The target is a bacterial polymerase nucleotidyl transferase domain-containing protein.

Target sequence: MYKLCRVDIEQSGKIYEQLRELANLLKSEHKVNKVYLYGSFARGDFNEGSDIDLIIVGEFQGKMPQRIKKIFDLTSLPVEPLVYTEAEFEQMKQRPFLKQVLATAKEL

Starting nanobody, numbered sequentially along the chain: EVQLVESGGGLVQPGGSLRLSCTTSTSNSFILRMGWYRQAPGKQRELVASINLRGITNYADSMKGRFTISRDNARNTVFLEMNNLTTEDTAVYYCNARPYAPGGYLEDYWGQGTQVTVSS

All structures and effects described here come from computation, and none has been measured in an experiment.

What does N52M do in CDR2, where the binder's Asn52 hydrogen-bonds to the target's Asp51 and rests against it?

Result: Predicted affinity falls, and the starting design remains the baseline. The variant has no reliable modelled pose. Methionine is longer and cannot donate that hydrogen bond, so it may fit poorly beside an acidic group.

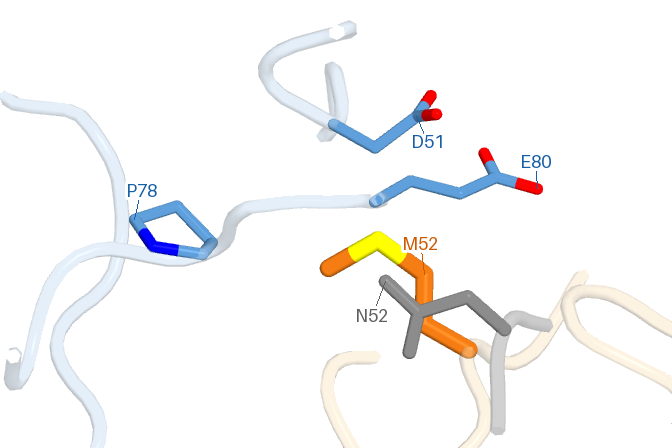
N52M near the target's Asp51, Pro78 and Glu80, with the old side chain gray, the new one orange and target residues blue. These views use one predicted model apiece and draw its polar contacts as dashes; a bond that most other predictions lack is treated as absent in the text.

What if the same asparagine becomes serine, N52S?

Result: The prediction is essentially level, and the baseline stays. Ser52 only grazes the target's Asp51, and the binder's Leu106 loses contact with the target's Phe97. The hydrogen bond appears dispensable, which suggests that methionine's problem is its bulk or greasiness.

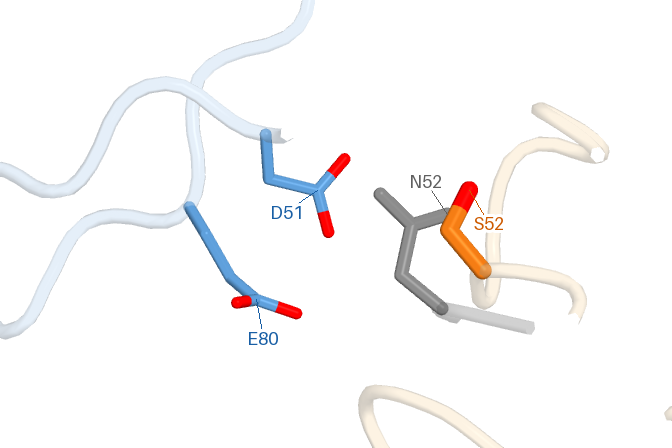
N52S with the target's Asp51 and Glu80.

How do Y100T and G103L fare together in CDR3? The binder's Tyr100 lies against the target's Met64 and Leu82, while its Gly103 just brushes the target's Met92.

Result: The pair comes out behind in the prediction, with no dependable pose. Threonine may be too short to cover the hydrophobic patch, or leucine may crowd the loop. This step cannot separate the two.

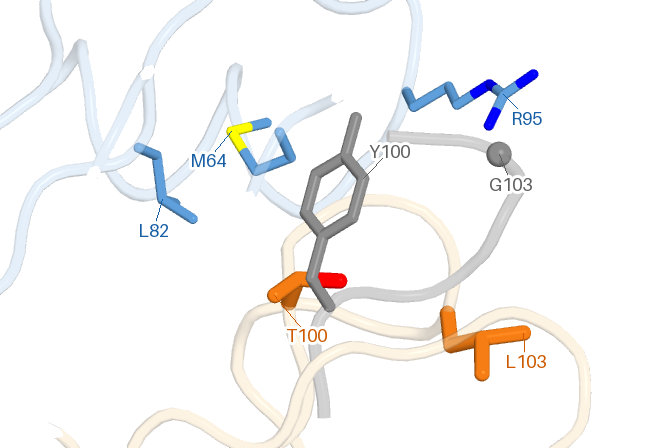
Y100T and G103L with the target's Met64, Leu82 and Arg95.

What happens with G104E, at a binder glycine whose backbone hydrogen-bonds to the target's Tyr84?

Result: The change is expected to hurt, and the binder's placement becomes uncertain. Glycine allows close approaches and backbone angles that other residues resist, and this loop may need that freedom.

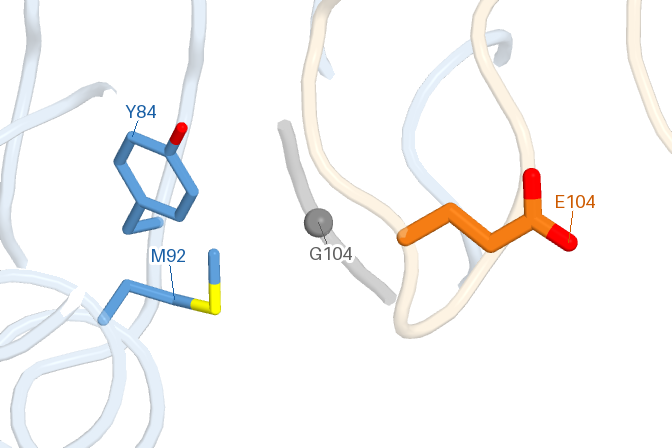
G104E laid onto the earlier design's pose, with the target's Tyr84 and Met92.

What about R33Y with L106V? In CDR1, the binder's Arg33 forms salt bridges with the target's Asp51 and Glu80. In CDR3, its Leu106 sits against the target's Leu82 and Phe97.

Result: Predicted affinity drops, and no convincing pose emerges. Tyrosine removes the positive charge facing the acids, and valine shortens a hydrophobic contact. Either could be responsible.

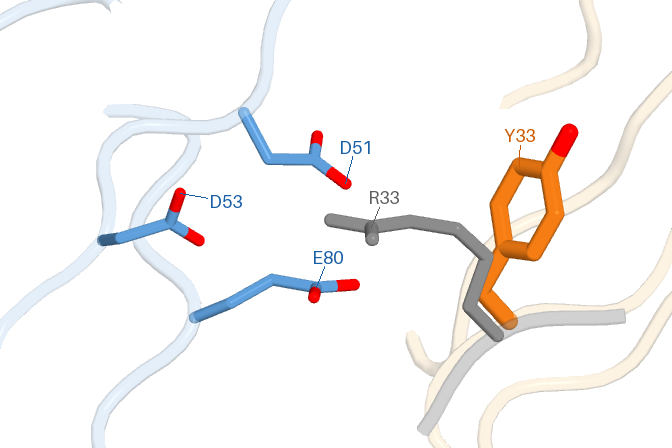
R33Y with the target's Asp51, Asp53 and Glu80.

What does L32W do in CDR1, where the binder's Leu32 leans on the target's Glu80?

Result: Tryptophan comes out behind in the prediction. With no trustworthy pose to inspect, a plausible explanation is that its rigid double ring is too large for the space.

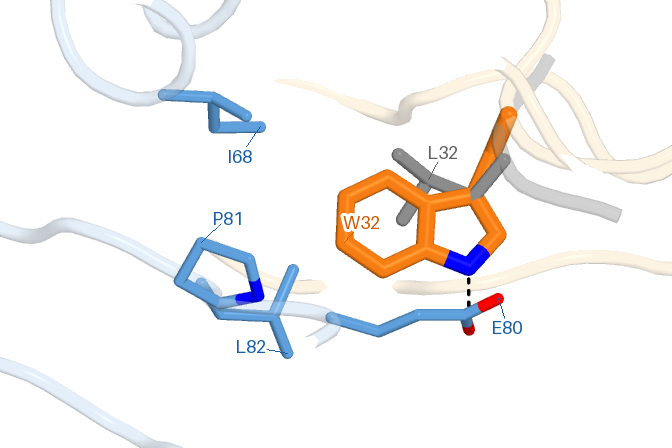
L32W with the target's Ile68, Glu80, Pro81 and Leu82.

How does R33T combine with N52S? Both original binder residues engage the target's Asp51, and the arginine also pairs with the target's Glu80.

Result: The combination is expected to hurt, and it yields no clear pose. Since N52S alone is neutral, suspicion falls on R33T. A short, uncharged threonine cannot replace the salt bridges.

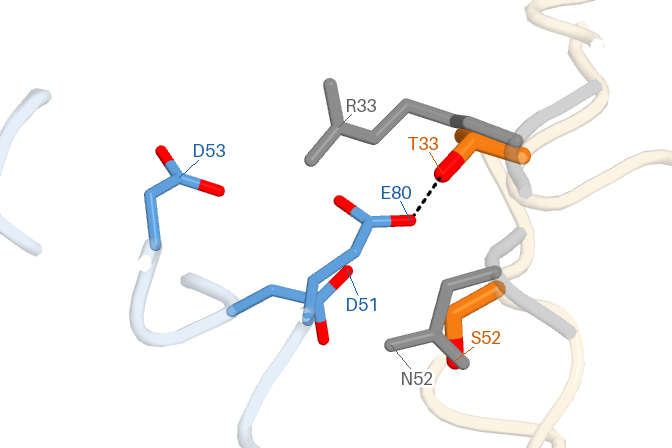
R33T and N52S with the target's Asp51, Asp53 and Glu80.

What follows from F30Y and R33D? The binder's Phe30 covers the target's Pro65 and Ile68, close along CDR1 to the salt-bridging Arg33.

Result: Predicted affinity falls, and the complex cannot be modelled with confidence. Aspartate would face the target's Asp51 and Glu80 with a like charge, so repulsion is a likely cause. The effect of tyrosine's added hydroxyl cannot be read separately.

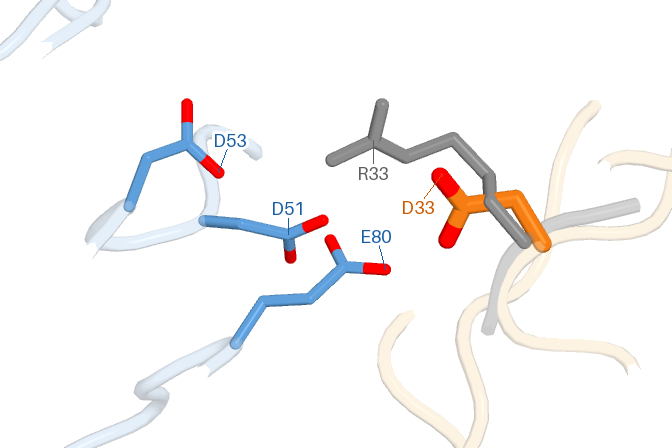
R33D with the target's Asp51, Asp53 and Glu80.

What does L106F do on its own, replacing the binder leucine that touches the target's Leu82 and Phe97?

Result: Predicted affinity rises, and this design becomes the baseline. Phe106 keeps the contact with the target's Leu82 and trades Phe97 for Ile68, Glu80 and Pro81. The broad ring probably covers this stretch of strand and helix more fully than leucine can. The gain comes even though the binder's Asn52 stops packing against the target's Asp51.

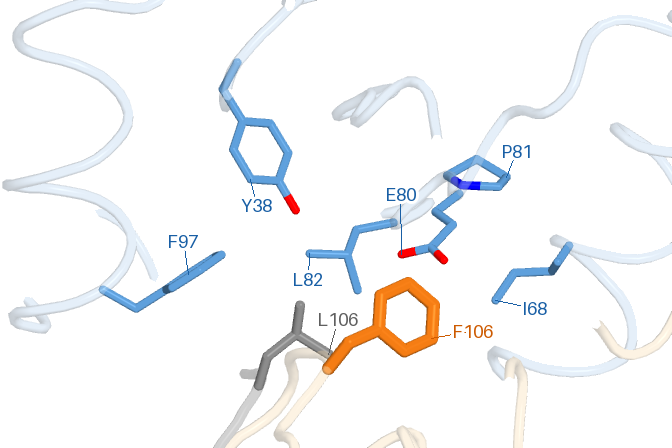
L106F with the target's Tyr38, Ile68, Glu80, Pro81, Leu82 and Phe97.

What about L32M? In the new baseline, the binder's Leu32 touches the target's Phe72 and Glu80.

Result: Methionine comes out ahead in the prediction and is carried forward. It keeps those contacts and also reaches the target's Ile68, while the binder's Arg54 gains a hydrogen bond to the backbone of the target's Phe72. A slim, flexible side chain can probably extend into a space that cannot take tryptophan.

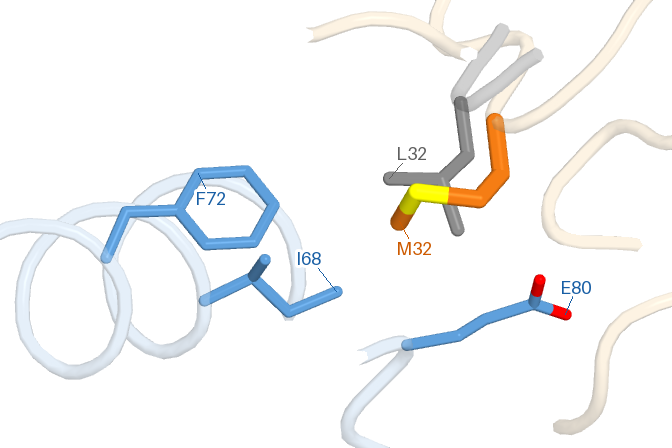
L32M with the target's Ile68, Phe72 and Glu80.

How does F106Y compare, adding a hydroxyl to the binder ring that lies against the target's Ile68, Glu80 and Leu82?

Result: Predicted affinity holds about steady, so phenylalanine stays. Tyr106 touches the target's Pro81 and hydrogen-bonds to its backbone, but leaves Ile68. The binder's Arg54 also loses its bond to the target's Phe72. The gains and losses seem to cancel.

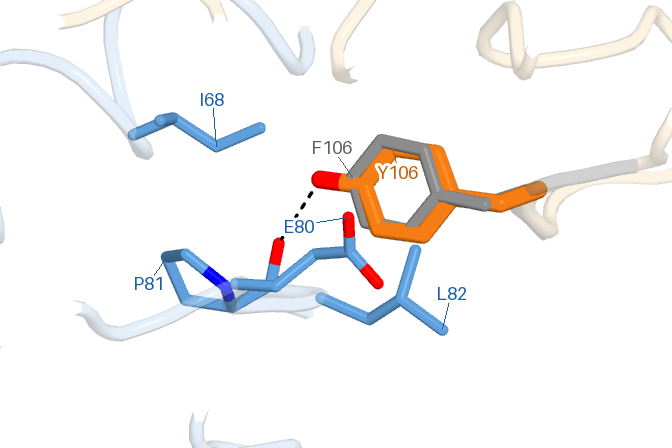
F106Y with the target's Ile68, Glu80, Pro81 and Leu82.

What happens with R33F and N58D? The binder's Arg33 bridges the target's Asp51 and Glu80, and its Asn58, in CDR2, rests on the target's Gly49.

Result: The pair comes out far behind in the prediction, without a credible pose. One change removes a positive charge and the other adds a negative one, both near an acidic loop of the target. Every variant lacking Arg33 has lost ground, though each carries a second change.

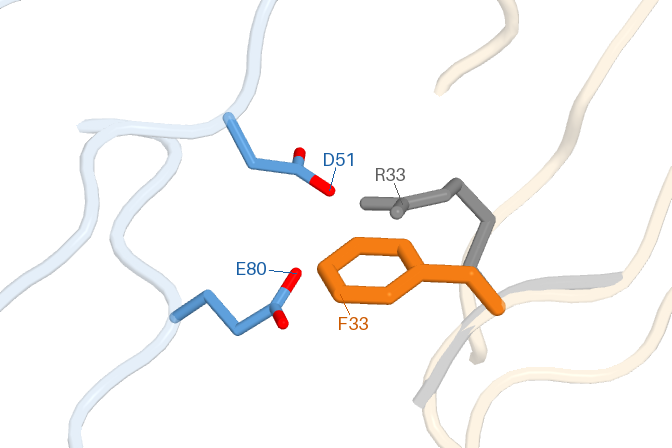
R33F laid onto the earlier design's pose, with the target's Asp51 and Glu80.

How do G103S and F106D fare? The binder's Gly103 skims the target's Met92 and Arg95, while its Phe106 presses on the target's Ile68, Glu80 and Leu82.

Result: Predicted affinity falls sharply, and no pose is well supported. Aspartate would put a negative charge among hydrophobic side chains and beside the target's Glu80, which looks costly. Losing the glycine may contribute too.

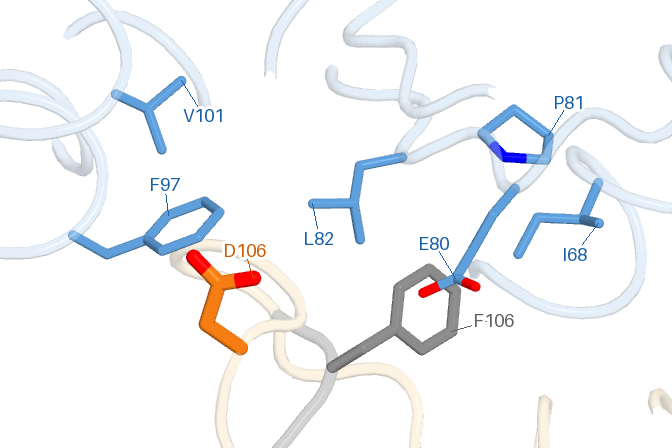
F106D laid onto the earlier design's pose, with the target's Ile68, Glu80, Pro81, Leu82, Phe97 and Val101.

What do R98N and Y105F do in CDR3? The binder's Arg98 lies against the target's Glu80 and forms a salt bridge with it, and its Tyr105 meets the target's Phe97.

Result: Together they are expected to hurt. Phe105 preserves the ring contact, whereas Asn98 offers the target's Glu80 only a hydrogen bond. The lost charge pairing is the likelier cause, although neither change is tested alone.

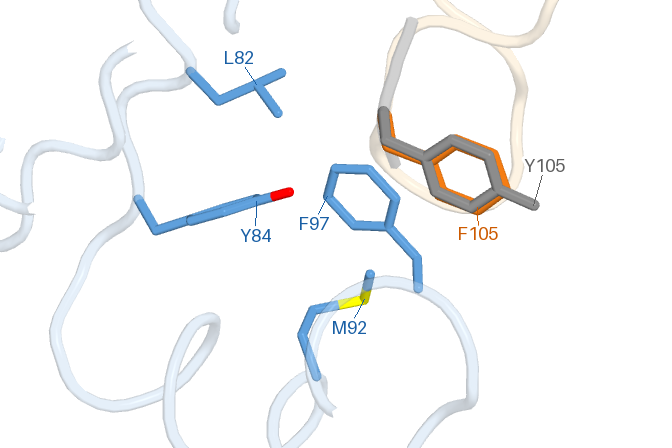
Y105F with the target's Leu82, Tyr84, Met92 and Phe97.

What about N52S with I56F, both in CDR2? By now the binder's Asn52 hardly reaches the target's Asp51, and its Ile56 touches the target's Pro78.

Result: The pair comes out ahead in the prediction, and both changes enter the baseline. Phe56 spreads across the target's Leu4, Cys5, Arg6, Leu77 and Pro78, while Ser52 just grazes Glu80. The binder's Thr57 gains a hydrogen bond to the target's Arg6, and its Phe106 loses contact with the target's Glu80. Since N52S was neutral in an earlier background, the ring's wider coverage probably explains the gain.

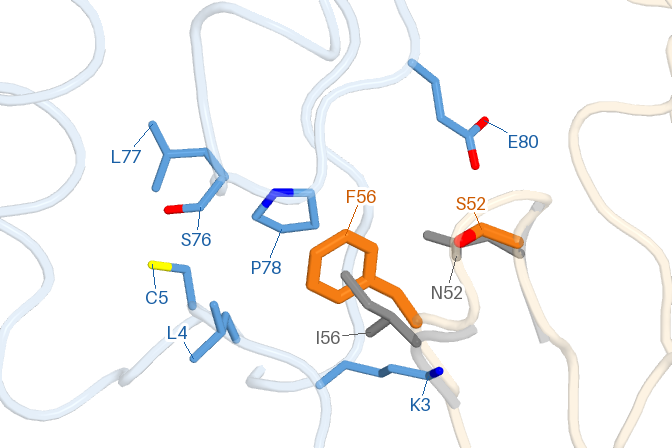
I56F and N52S with the target's Lys3, Leu4, Cys5, Ser76, Leu77, Pro78 and Glu80.

How does the design respond to R54K and F56S? The binder's Arg54 rests on the target's Phe72 and hydrogen-bonds to the backbone of Thr75 and Leu77. The binder's Phe56 covers the patch just described.

Result: Predicted affinity declines. Lys54 still touches the target's Phe72 and bonds to the backbone there and at Thr75, but Ser56 makes only glancing contact with the target's Asp51 and Pro78. The binder's Thr57 loses its bonds to the target's Arg6, though its Asn58 gains one to the backbone of the target's Gly49. The uncovered patch seems the larger loss, but lysine may share the blame.

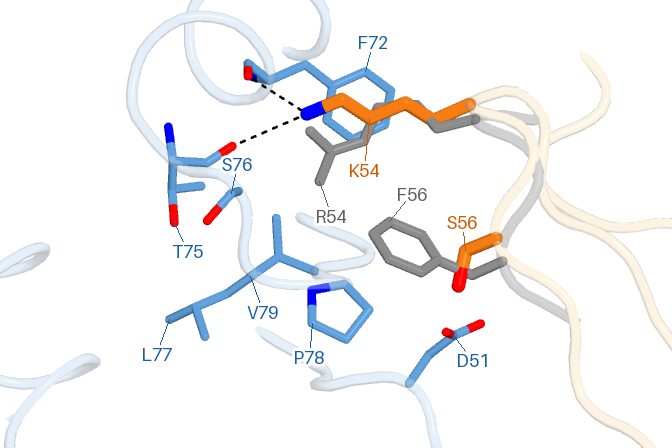
R54K and F56S with the target's Asp51, Phe72, Thr75, Ser76, Leu77, Pro78 and Val79.

What do F56E and F106L do? The binder's Phe56 spans the target's patch from Leu4 to Pro78, and its Phe106 now contacts the target's Ile68 and Leu82.

Result: The pair is expected to hurt badly, and the pose becomes unreliable. Leucine reverses an earlier gain, while glutamate puts a charge on a largely hydrophobic surface. The target's nearby Arg6 apparently does not compensate.

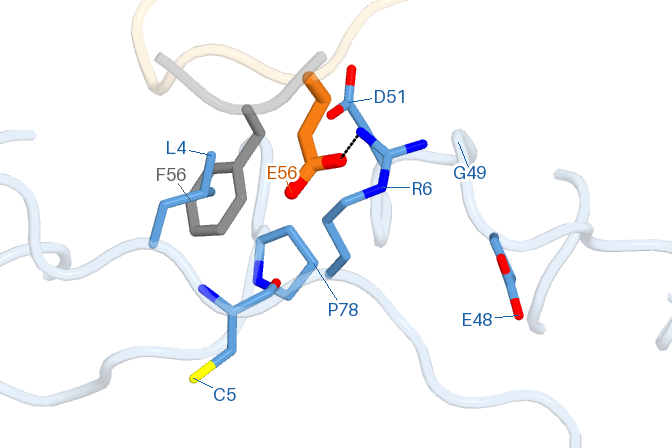
F56E with the target's Leu4, Cys5, Arg6, Glu48, Gly49, Asp51 and Pro78.

What about N58R and P99A? The binder's Asn58 sits on the target's Gly49, while its Pro99, in CDR3, has no consistent contact with the target.

Result: Predicted affinity rises, and the baseline takes on both changes. Arg58 only brushes the target's Arg6, Glu48, Gly49 and Ser50, and Ala99 makes no lasting contact. Elsewhere in the binder, Arg98 gains a salt bridge to the target's Asp53, Phe106 touches the target's Pro81, and Thr57 gives up a hydrogen bond to the target's Arg6.

The new side chains' own contacts do not explain the gain. Extra positive charge may suit the acidic loop, or removing proline may let CDR3 settle differently.

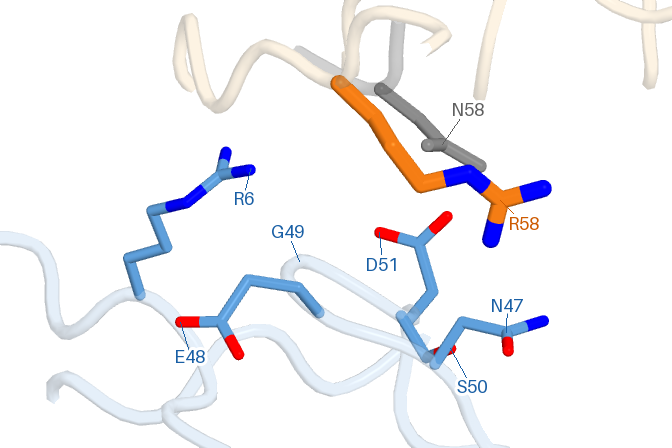
N58R with the target's Arg6, Asn47, Glu48, Gly49, Ser50 and Asp51.

How do L53Y and Y100D fare? In CDR2, the binder's Leu53 barely reaches the target's Phe72, and in CDR3 its Tyr100 covers the target's Met64 and Leu82.

Result: The pair comes out behind in the prediction and is not kept. Tyr53 settles against the target's Phe72. The binder's Phe30 gains contact with the target's Lys69 and Phe72, and its Arg58 forms a salt bridge with the target's Asp51. However, Asp100 keeps only the target's Met64. Swapping a ring for a charge on that hydrophobic patch probably outweighs the additions.

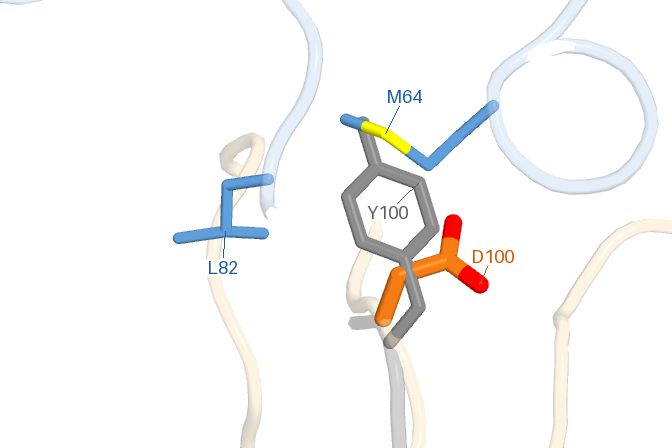
Y100D with the target's Met64 and Leu82.

The best design overall carries L32M, N52S, I56F, N58R, P99A and L106F. It comes out far ahead of the start in the prediction, with a confidently modelled interface.

Final sequence: EVQLVESGGGLVQPGGSLRLSCTTSTSNSFIMRMGWYRQAPGKQRELVASISLRGFTRYADSMKGRFTISRDNARNTVFLEMNNLTTEDTAVYYCNARAYAPGGYFEDYWGQGTQVTVSS

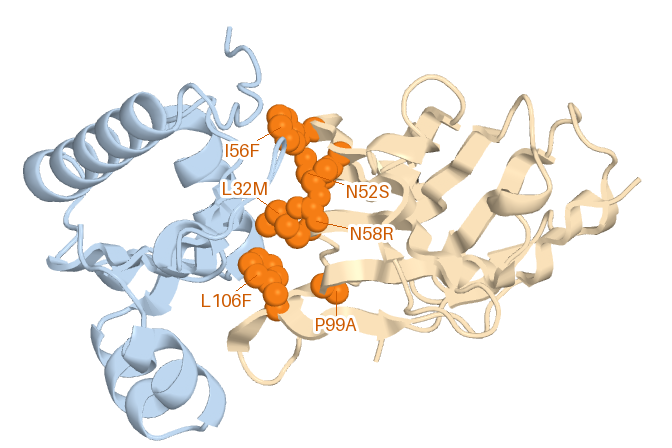
The whole final complex, with the target pale blue, the binder pale orange and the side chains that differ from the start as orange spheres.

For this target, the predictions favor positive charge at the acidic center. The binder's Arg33 pairs with the target's Asp51 and Glu80, and its Arg98 with the target's Asp53 and Glu80. Both look worth keeping, although neither was changed alone.

Around that center, they favor broad hydrophobic side chains. Binder position 106 suits phenylalanine or tyrosine against the target's Glu80, Pro81 and Leu82. Position 56 appears to suit phenylalanine over the target's Cys5, Arg6 and Pro78, and position 100 tyrosine over the target's Met64 and Leu82. Position 32 prefers flexible methionine beside the target's Ile68 and Phe72, and position 52 takes a small polar residue.

The binder's Arg54, Thr57, Gly103 and Gly104 supply hydrogen bonds involving backbone atoms, while its Phe30 and Tyr105 add ring contacts, though of these only Gly104 was tested alone. The binder's framework Lys64 sits near the like-charged Arg6 of the target, a possible liability left unexplored.

The predictions argue against tryptophan at binder position 32, methionine at 52 and glutamate at 104. With less certainty, because the changes came in pairs, they also argue against removing the central arginines, adding acids near the target's acidic loop, and replacing the rings at 56, 100 or 106 with small or acidic side chains.